The target is a nucleotidyltransferase domain-containing protein from Spirochaetota.

Target sequence: MNFGFTDRQKNLLKHILSKYIGSGAVIVYGSRANGKYTERSDVDLVIRGCNENSERLLLSIKDEIDESDFPFLVDIQYYESIKNPELINHINHVGKIIFECGKAH

Starting binder sequence: SKNFLKIISKLKTKRDLRIMIRILLGFVIATTAKIMALKKILKAQGKPDPKIEKQIEQLFEEWDRLKQQMSIAKKKLAAL

Backbone model:
Amino acid sequence: MNFGFTDRQKNLLKHILSKYIGSGAVIVYGSRANGKYTERSDVDLVIRGCNENSERLLLSIKDEIDESDFPFLVDIQYYESIKNPELINHINHVGKIIFECGKAH
Amino acid sequence: SKNFLKIISKLKTKRDLRIMIRILLGFVIATTAKIMALKKILKAQGKPDPKIEKQIEQLFEEWDRLKQQMSIAKKKLAAL
Repeated sequence: MNFGFTDRQKNLLKHILSKYIGSGAVIVYGSRANGKYTERSDVDLVIRGCNENSERLLLSIKDEIDESDFPFLVDIQYYESIKNPELINHINHVGKIIFECGKAH
Repeated sequence: SKNFLKIISKLKTKRDLRIMIRILLGFVIATTAKIMALKKILKAQGKPDPKIEKQIEQLFEEWDRLKQQMSIAKKKLAAL
């Protein structure tokens, strides 16, 4: 699955995420996960199972993505902070892991 | 874009190009924040709003231009 990314774009995003996220997984959800995206669609990300929960980490990731050649806006939050049960349901049903820590083998 | 190409042609050191890239990044981050704030307003309204949608499209055009300028500056920096 490619979420409307080229392989280069996917690898760039994973590389940036790997610099900041040392545990857990990153999940793509929303329109890019269910195939209903346009060129202007955000990349909706959640971090699940990360032992870091600071907003500073999220801002650092967003800033590095904006500095890079990644051509899409990224919205990122922690899975464990989500209170909306409809959003949780959506992520659980259509969410697709793009990056997992400790599964390089 | 004519002004950017003129400015970039005069930047001849790695230091000057790194400064230009930082300035452009500041503008990209600010433009990202404006787009996200307008999208939040649309979401809160729960219905289409053509004025806000037009503002978002104009900001995306600016965002694209800034990212392209930053890419040009990065390529020039790499060639030095």

Nothing here is measured: every structure and every effect on binding comes from computational prediction.

In the first trial, what does changing the binder's isoleucine 35 to phenylalanine do to recognition of the target? Ile35, in helix 2, packs against the target's Leu73.

Result: Predicted recognition suffers badly, and no reliable complex emerges. A rigid aromatic ring may be too bulky for the space beside Leu73. The starting design remains the baseline.

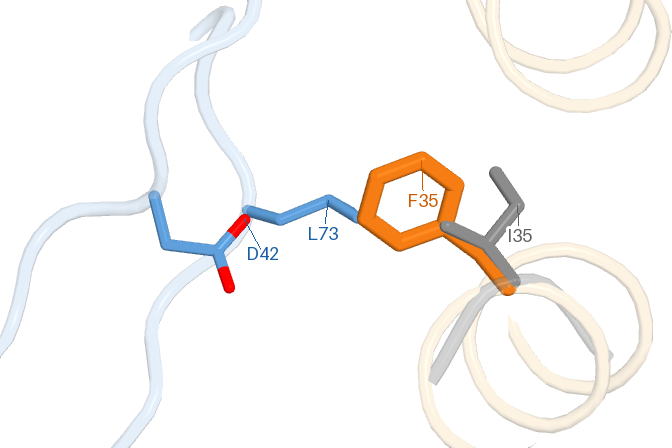
Isoleucine 35 to phenylalanine, overlaid on the baseline pose near target Asp42 and Leu73, with the old side chain gray, the new one orange and target residues blue. In every panel, a dashed line is a polar contact in that particular model; the discussion ignores those that don't recur across predictions.

Would methionine 36 to aspartate strengthen the binder's grip? Met36, also in helix 2, rests against the target's Asp75.

Result: No, the predicted grip is far weaker, with no dependable placement of the binder. In this version of the binder, trading a flexible packing group for a negative charge near Asp75 may bring repulsion without enough compensation.

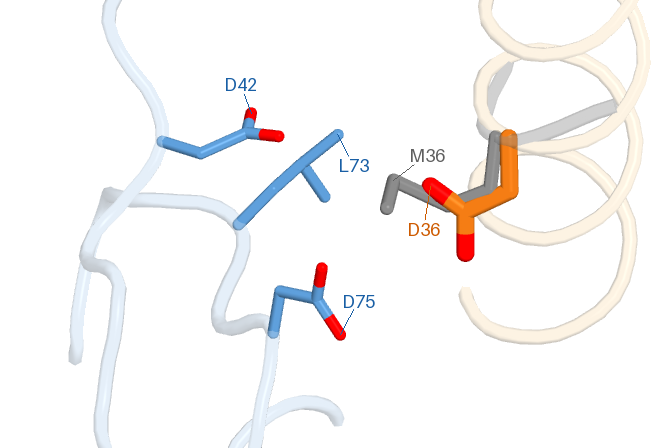
Methionine 36 to aspartate, overlaid on the baseline pose near target Asp42, Leu73 and Asp75.

Where does the phenylalanine 60 to tyrosine variant stand relative to the baseline? The binder's Phe60, in helix 3, lies against the target's loop residues Arg40 and Leu73.

Result: Ahead in predicted binding, so it becomes the baseline. Tyr60 keeps the Leu73 contact and trades Arg40 for packing and a hydrogen bond with target Asp42. The added hydroxyl probably helps by giving that carboxylate a partner. Elsewhere, binder Met36 reaches Leu73, and binder Lys74 forms a salt bridge with target Asp69.

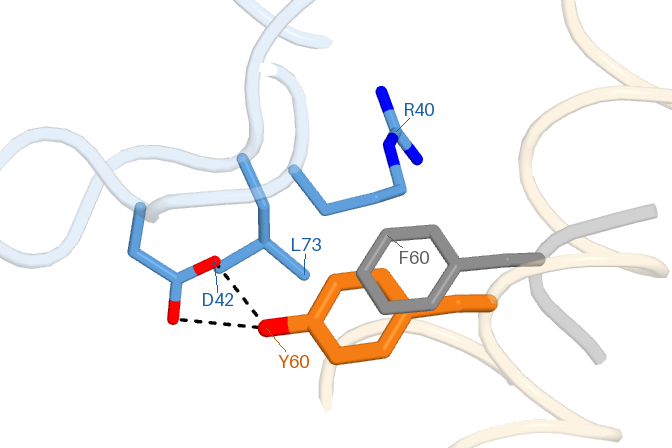
Phenylalanine 60 to tyrosine, with target Arg40, Asp42 and Leu73.

How would isoleucine 29 to valine, lysine 39 to isoleucine and tyrosine 60 to isoleucine together change engagement? In helix 2, Ile29 touches target Asp63 and Lys39 pairs with target Asp42, the residue Tyr60 hydrogen-bonds to.

Result: Modelled engagement weakens sharply, and the complex is uncertain. Stripping Asp42 of its polar partners is a plausible cause, though this trial cannot separate the mutations.

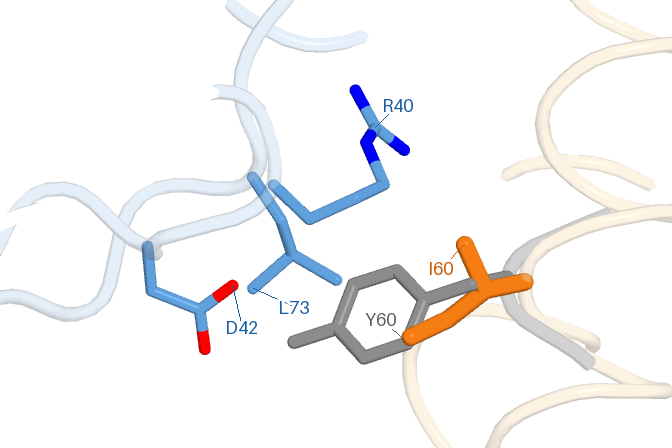
Tyrosine 60 to isoleucine, overlaid on the baseline pose near target Arg40, Asp42 and Leu73.

What effect does threonine 32 to tyrosine have on recognition? The binder's Thr32, in helix 2, hydrogen-bonds to target Asp66 and touches Leu73.

Result: Predicted recognition is much poorer, with no trustworthy bound arrangement. Tyrosine also has a hydroxyl, but its broad, stiff ring probably cannot fit here and still present that group to Asp66.

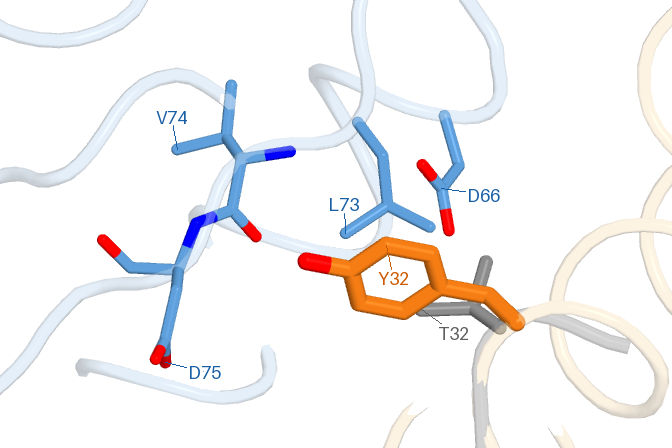
Threonine 32 to tyrosine, overlaid on the baseline pose near target Asp66, Leu73, Val74 and Asp75.

Would threonine 32 to arginine tighten the grip? This replaces the same side chain that meets the target's Asp66 and Leu73.

Result: Yes, predicted binding is far stronger, and this becomes the baseline. Arg32 forms salt bridges with Asp63 and Asp66 on the target's helix and packs against its Lys62, Asp66 and Leu73. A flexible chain ending in a wide, positive group seems to suit this acidic patch well enough to outweigh the like charge of Lys62.

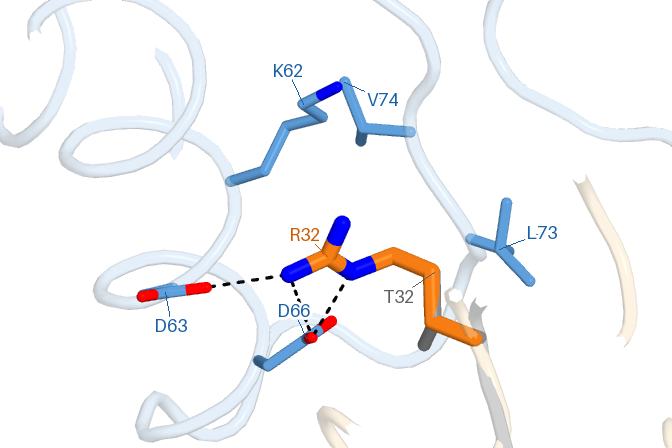
Threonine 32 to arginine, with target Lys62, Asp63, Asp66, Leu73 and Val74.

How does isoleucine 29 to lysine compare with the baseline? The binder's Ile29 packs against target Asp63.

Result: It falls behind in predicted binding. Lys29 keeps the packing and adds a salt bridge to Asp63, so the contacts alone do not explain the loss. With binder Arg32 already serving Asp63, another positive charge may be redundant.

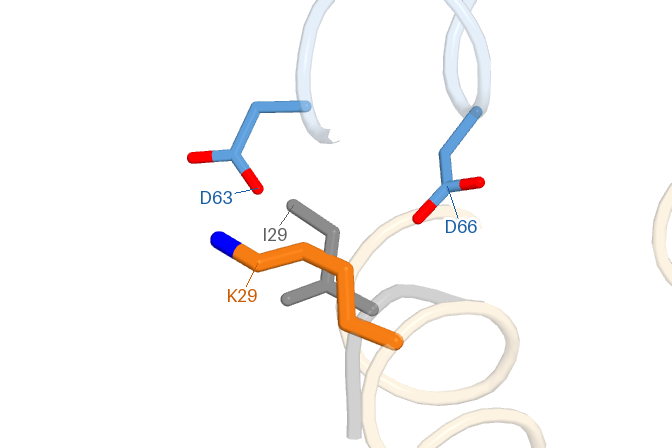
Isoleucine 29 to lysine, with target Asp63 and Asp66.

How would arginine 32 to lysine, glutamate 57 to aspartate and serine 71 to valine alter engagement? Arg32 bridges the target's Asp63 and Asp66. In helix 3, Glu57 pairs with target Arg40, while Ser71 only grazes target Asp69.

Result: Computed engagement drops steeply. Lys32 holds Asp66 and Leu73 and hydrogen-bonds to the target's Val74 backbone, but lets go of Asp63. The shorter Asp57 scarcely reaches Arg40, and Val71 packs against Asp69. Binder residues 29, 36 and 60 also lose some packing. Keeping the charges apparently is not enough when reach and shape change, though no single mutation can be blamed.

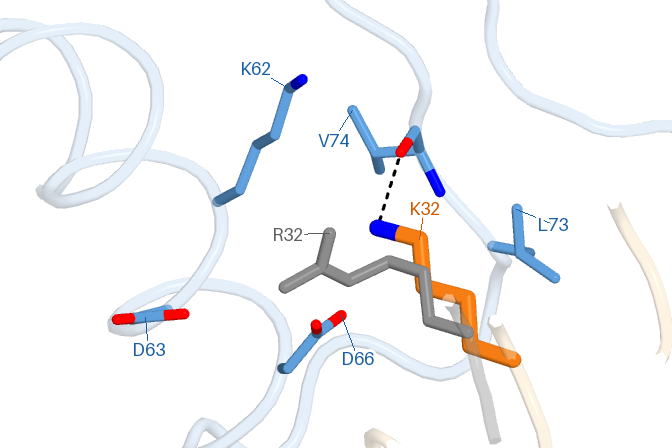
Arginine 32 to lysine, with target Lys62, Asp63, Asp66, Leu73 and Val74.

What does glutamate 62 to isoleucine do to recognition? The binder's Glu62, in helix 3, has no lasting contact with the target.

Result: Predicted recognition looks essentially the same. Ile62 also stays clear of the target, which likely explains why losing the charge matters little. The baseline keeps glutamate.

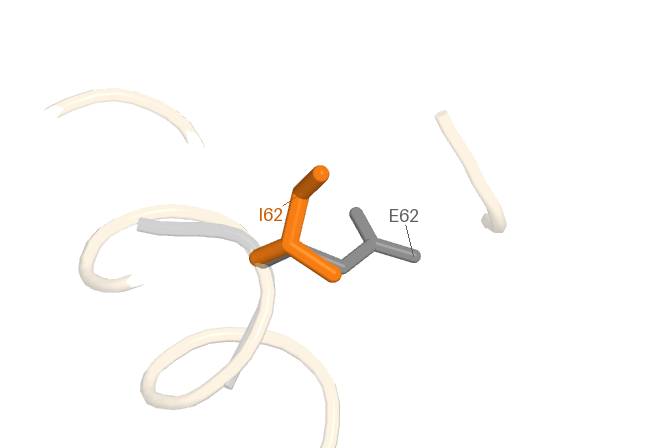
Glutamate 62 to isoleucine, with no target residue close enough to draw.

Would arginine 15 to lysine strengthen the grip? Arg15 sits in the binder's helix 2, without a regular partner on the target.

Result: No, predicted binding stays roughly where it was, and the baseline is unchanged. Lys15 finds no partner either, as might be expected of a conservative swap outside the interface.

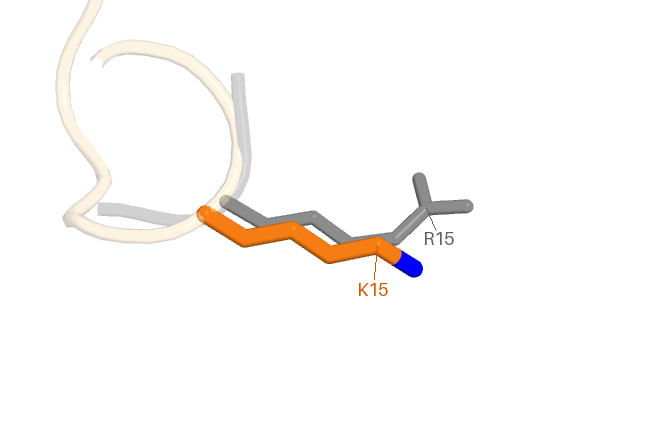
Arginine 15 to lysine, with no target residue close enough to draw.

Where does lysine 67 to arginine stand against the baseline? From helix 3, Lys67 hydrogen-bonds to the target's backbone at Ile65, Asp66, Ser68 and Phe70, where a helix gives way to a loop.

Result: Behind in predicted binding. Arg67 loses the bond to Ile65 while keeping the rest, and the salt bridge from binder Lys74 to target Asp69 disappears. Lysine's compact tip probably fits this cluster of backbone oxygens better than arginine's flat, wider one.

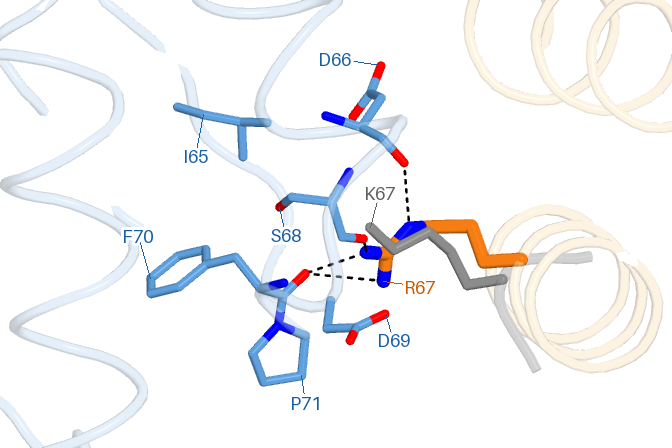
Lysine 67 to arginine, with target Ile65, Asp66, Ser68, Asp69, Phe70 and Pro71.

How would arginine 32 to tryptophan, tyrosine 60 to alanine and lysine 74 to histidine affect engagement? On the target, Arg32 holds Asp63 and Asp66, Tyr60 meets Asp42 and Leu73, and Lys74, in helix 3, reaches Asp69 and the Glu67 backbone.

Result: Predicted engagement is far weaker, with no convincing complex. Polar contacts along the interface are put at risk together, and tryptophan may crowd position 32 as tyrosine seemed to. Their separate costs are unknown.

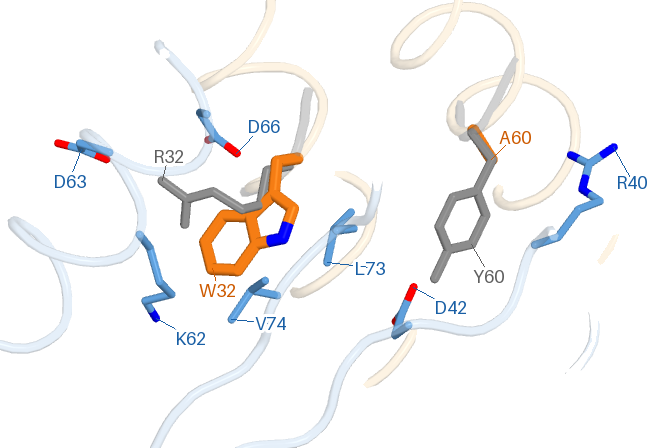
Arginine 32 to tryptophan and tyrosine 60 to alanine, overlaid on the baseline pose near target Arg40, Asp42, Lys62, Asp63, Asp66, Leu73 and Val74.

What happens to recognition with isoleucine 29 to leucine, tyrosine 60 to arginine and lysine 67 to arginine? Ile29 touches the target's Asp63, Tyr60 its Asp42 and Leu73, and Lys67 the backbone at its helix end.

Result: Modelled recognition suffers greatly. Leu29 adds packing on Asp66, and Arg60 forms a salt bridge with Asp42 but leaves Leu73. Arg67 again misses Ile65, and binder Arg32 shifts from Asp63 toward the target's Val74 backbone. Arg67 is unfavorable alone and probably contributes, but the other changes may share the cost.

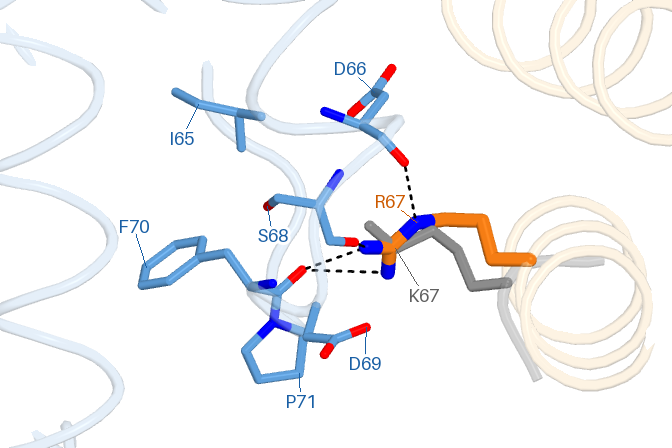
Lysine 67 to arginine in the combined variant, with target Ile65, Asp66, Ser68, Asp69, Phe70 and Pro71.

Would arginine 32 to glutamine improve the grip? Besides its salt bridges to target Asp63 and Asp66, Arg32 packs against Lys62 and Leu73.

Result: No, the predicted grip is much weaker. Gln32 retains only the Leu73 contact, and binder Ile29 slips off Asp63. A neutral amide cannot form salt bridges, which suggests that arginine's charge and reach are central to its benefit.

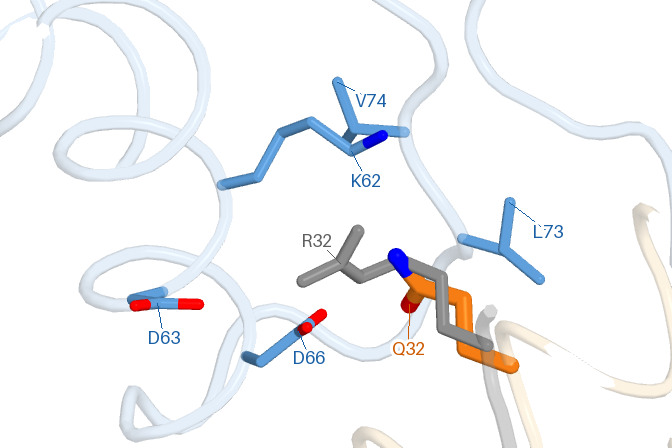
Arginine 32 to glutamine, with target Lys62, Asp63, Asp66, Leu73 and Val74.

Where does a variant with leucine 25 to glutamate, glutamate 57 to valine and lysine 74 to leucine stand? Leu25, in helix 2, lies against target Asp66 and Glu67, while Glu57 and Lys74 pair with target Arg40 and Asp69, respectively.

Result: Far behind in predicted binding, without a credible docking position. Glu25 would put a negative charge beside acidic residues, and the other mutations remove salt bridges. Any of these could contribute.

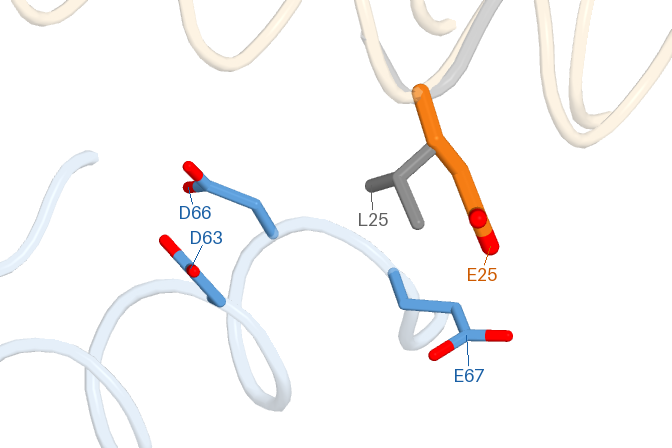
Leucine 25 to glutamate, overlaid on the baseline pose near target Asp63, Asp66 and Glu67.

How would arginine 15 to lysine, methionine 36 to aspartate and tyrosine 60 to lysine change engagement? Arg15 is off the interface, Met36 packs against target Leu73 and Asp75, and Tyr60 contacts Asp42 and Leu73.

Result: Predicted engagement strengthens, and all three mutations enter the baseline. Lys60 forms a salt bridge with Asp42 while still touching Leu73, Asp36 pairs with target Lys62, and Lys15 remains uninvolved. The binder's Lys39 gains a salt bridge to Asp75, while its Ile29 packs on Asp66 and its Trp63 hydrogen-bonds there.

Asp36 fares very poorly alone in the starting design, so its surroundings seem to matter. Here it may ease the repulsion between binder Arg32 and target Lys62, but neither Asp36 nor Lys60 can be credited separately.

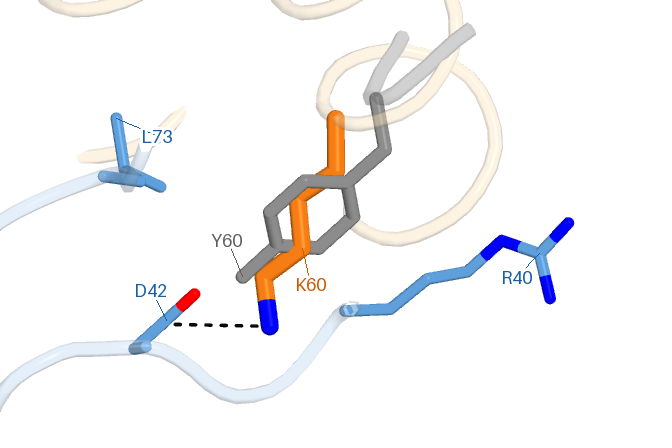
Tyrosine 60 to lysine, with target Arg40, Asp42 and Leu73.

This last baseline is the best design overall, with a confidently modelled interface and predicted binding far better than at the start. It carries Lys15, Arg32, Asp36 and Lys60.

Final binder sequence: SKNFLKIISKLKTKKDLRIMIRILLGFVIATRAKIDALKKILKAQGKPDPKIEKQIEQLKEEWDRLKQQMSIAKKKLAAL

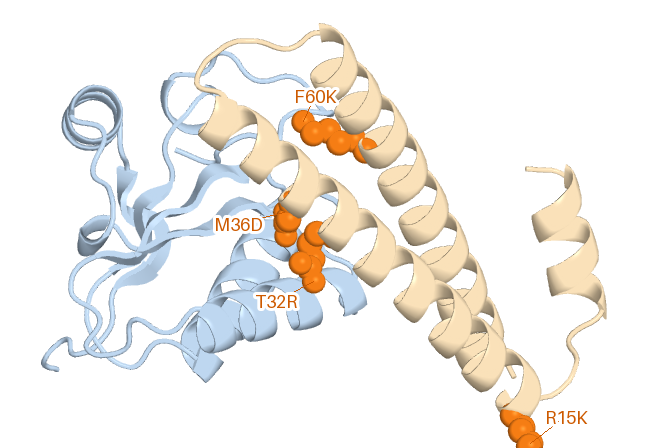
The whole final complex, with the target pale blue, the binder pale orange and side chains that differ from the start as orange spheres.

What, then, does this target want from a binder? The predictions favor well-placed positive groups against its acidic surface. The clearest is arginine at binder position 32, spanning target Asp63 and Asp66. They also favor lysine at 67 for the backbone at the helix end, and a side chain at 60 that gives Asp42 a polar partner while packing on Leu73, as tyrosine and lysine do. In the best model, binder Lys39 pairs with Asp42 and Asp75, and Lys74 with Asp69.

Nonpolar packing completes the modelled interface: binder Leu25, Val28, Ile29 and Met70 lie along the target's helix, Ile35 meets Leu73, and Trp63 covers Pro71, Phe72 and Leu73. Several of these are never varied, so their importance is inferred from contacts alone.

The predictions discourage aromatic rings at binder positions 32 and 35, glutamine at 32, lysine at 29 and arginine at 67. Aspartate at 36 is supported only in the final combination, where it pairs with target Lys62, and the substitutions tried alone at binder positions 15 and 62 make little difference.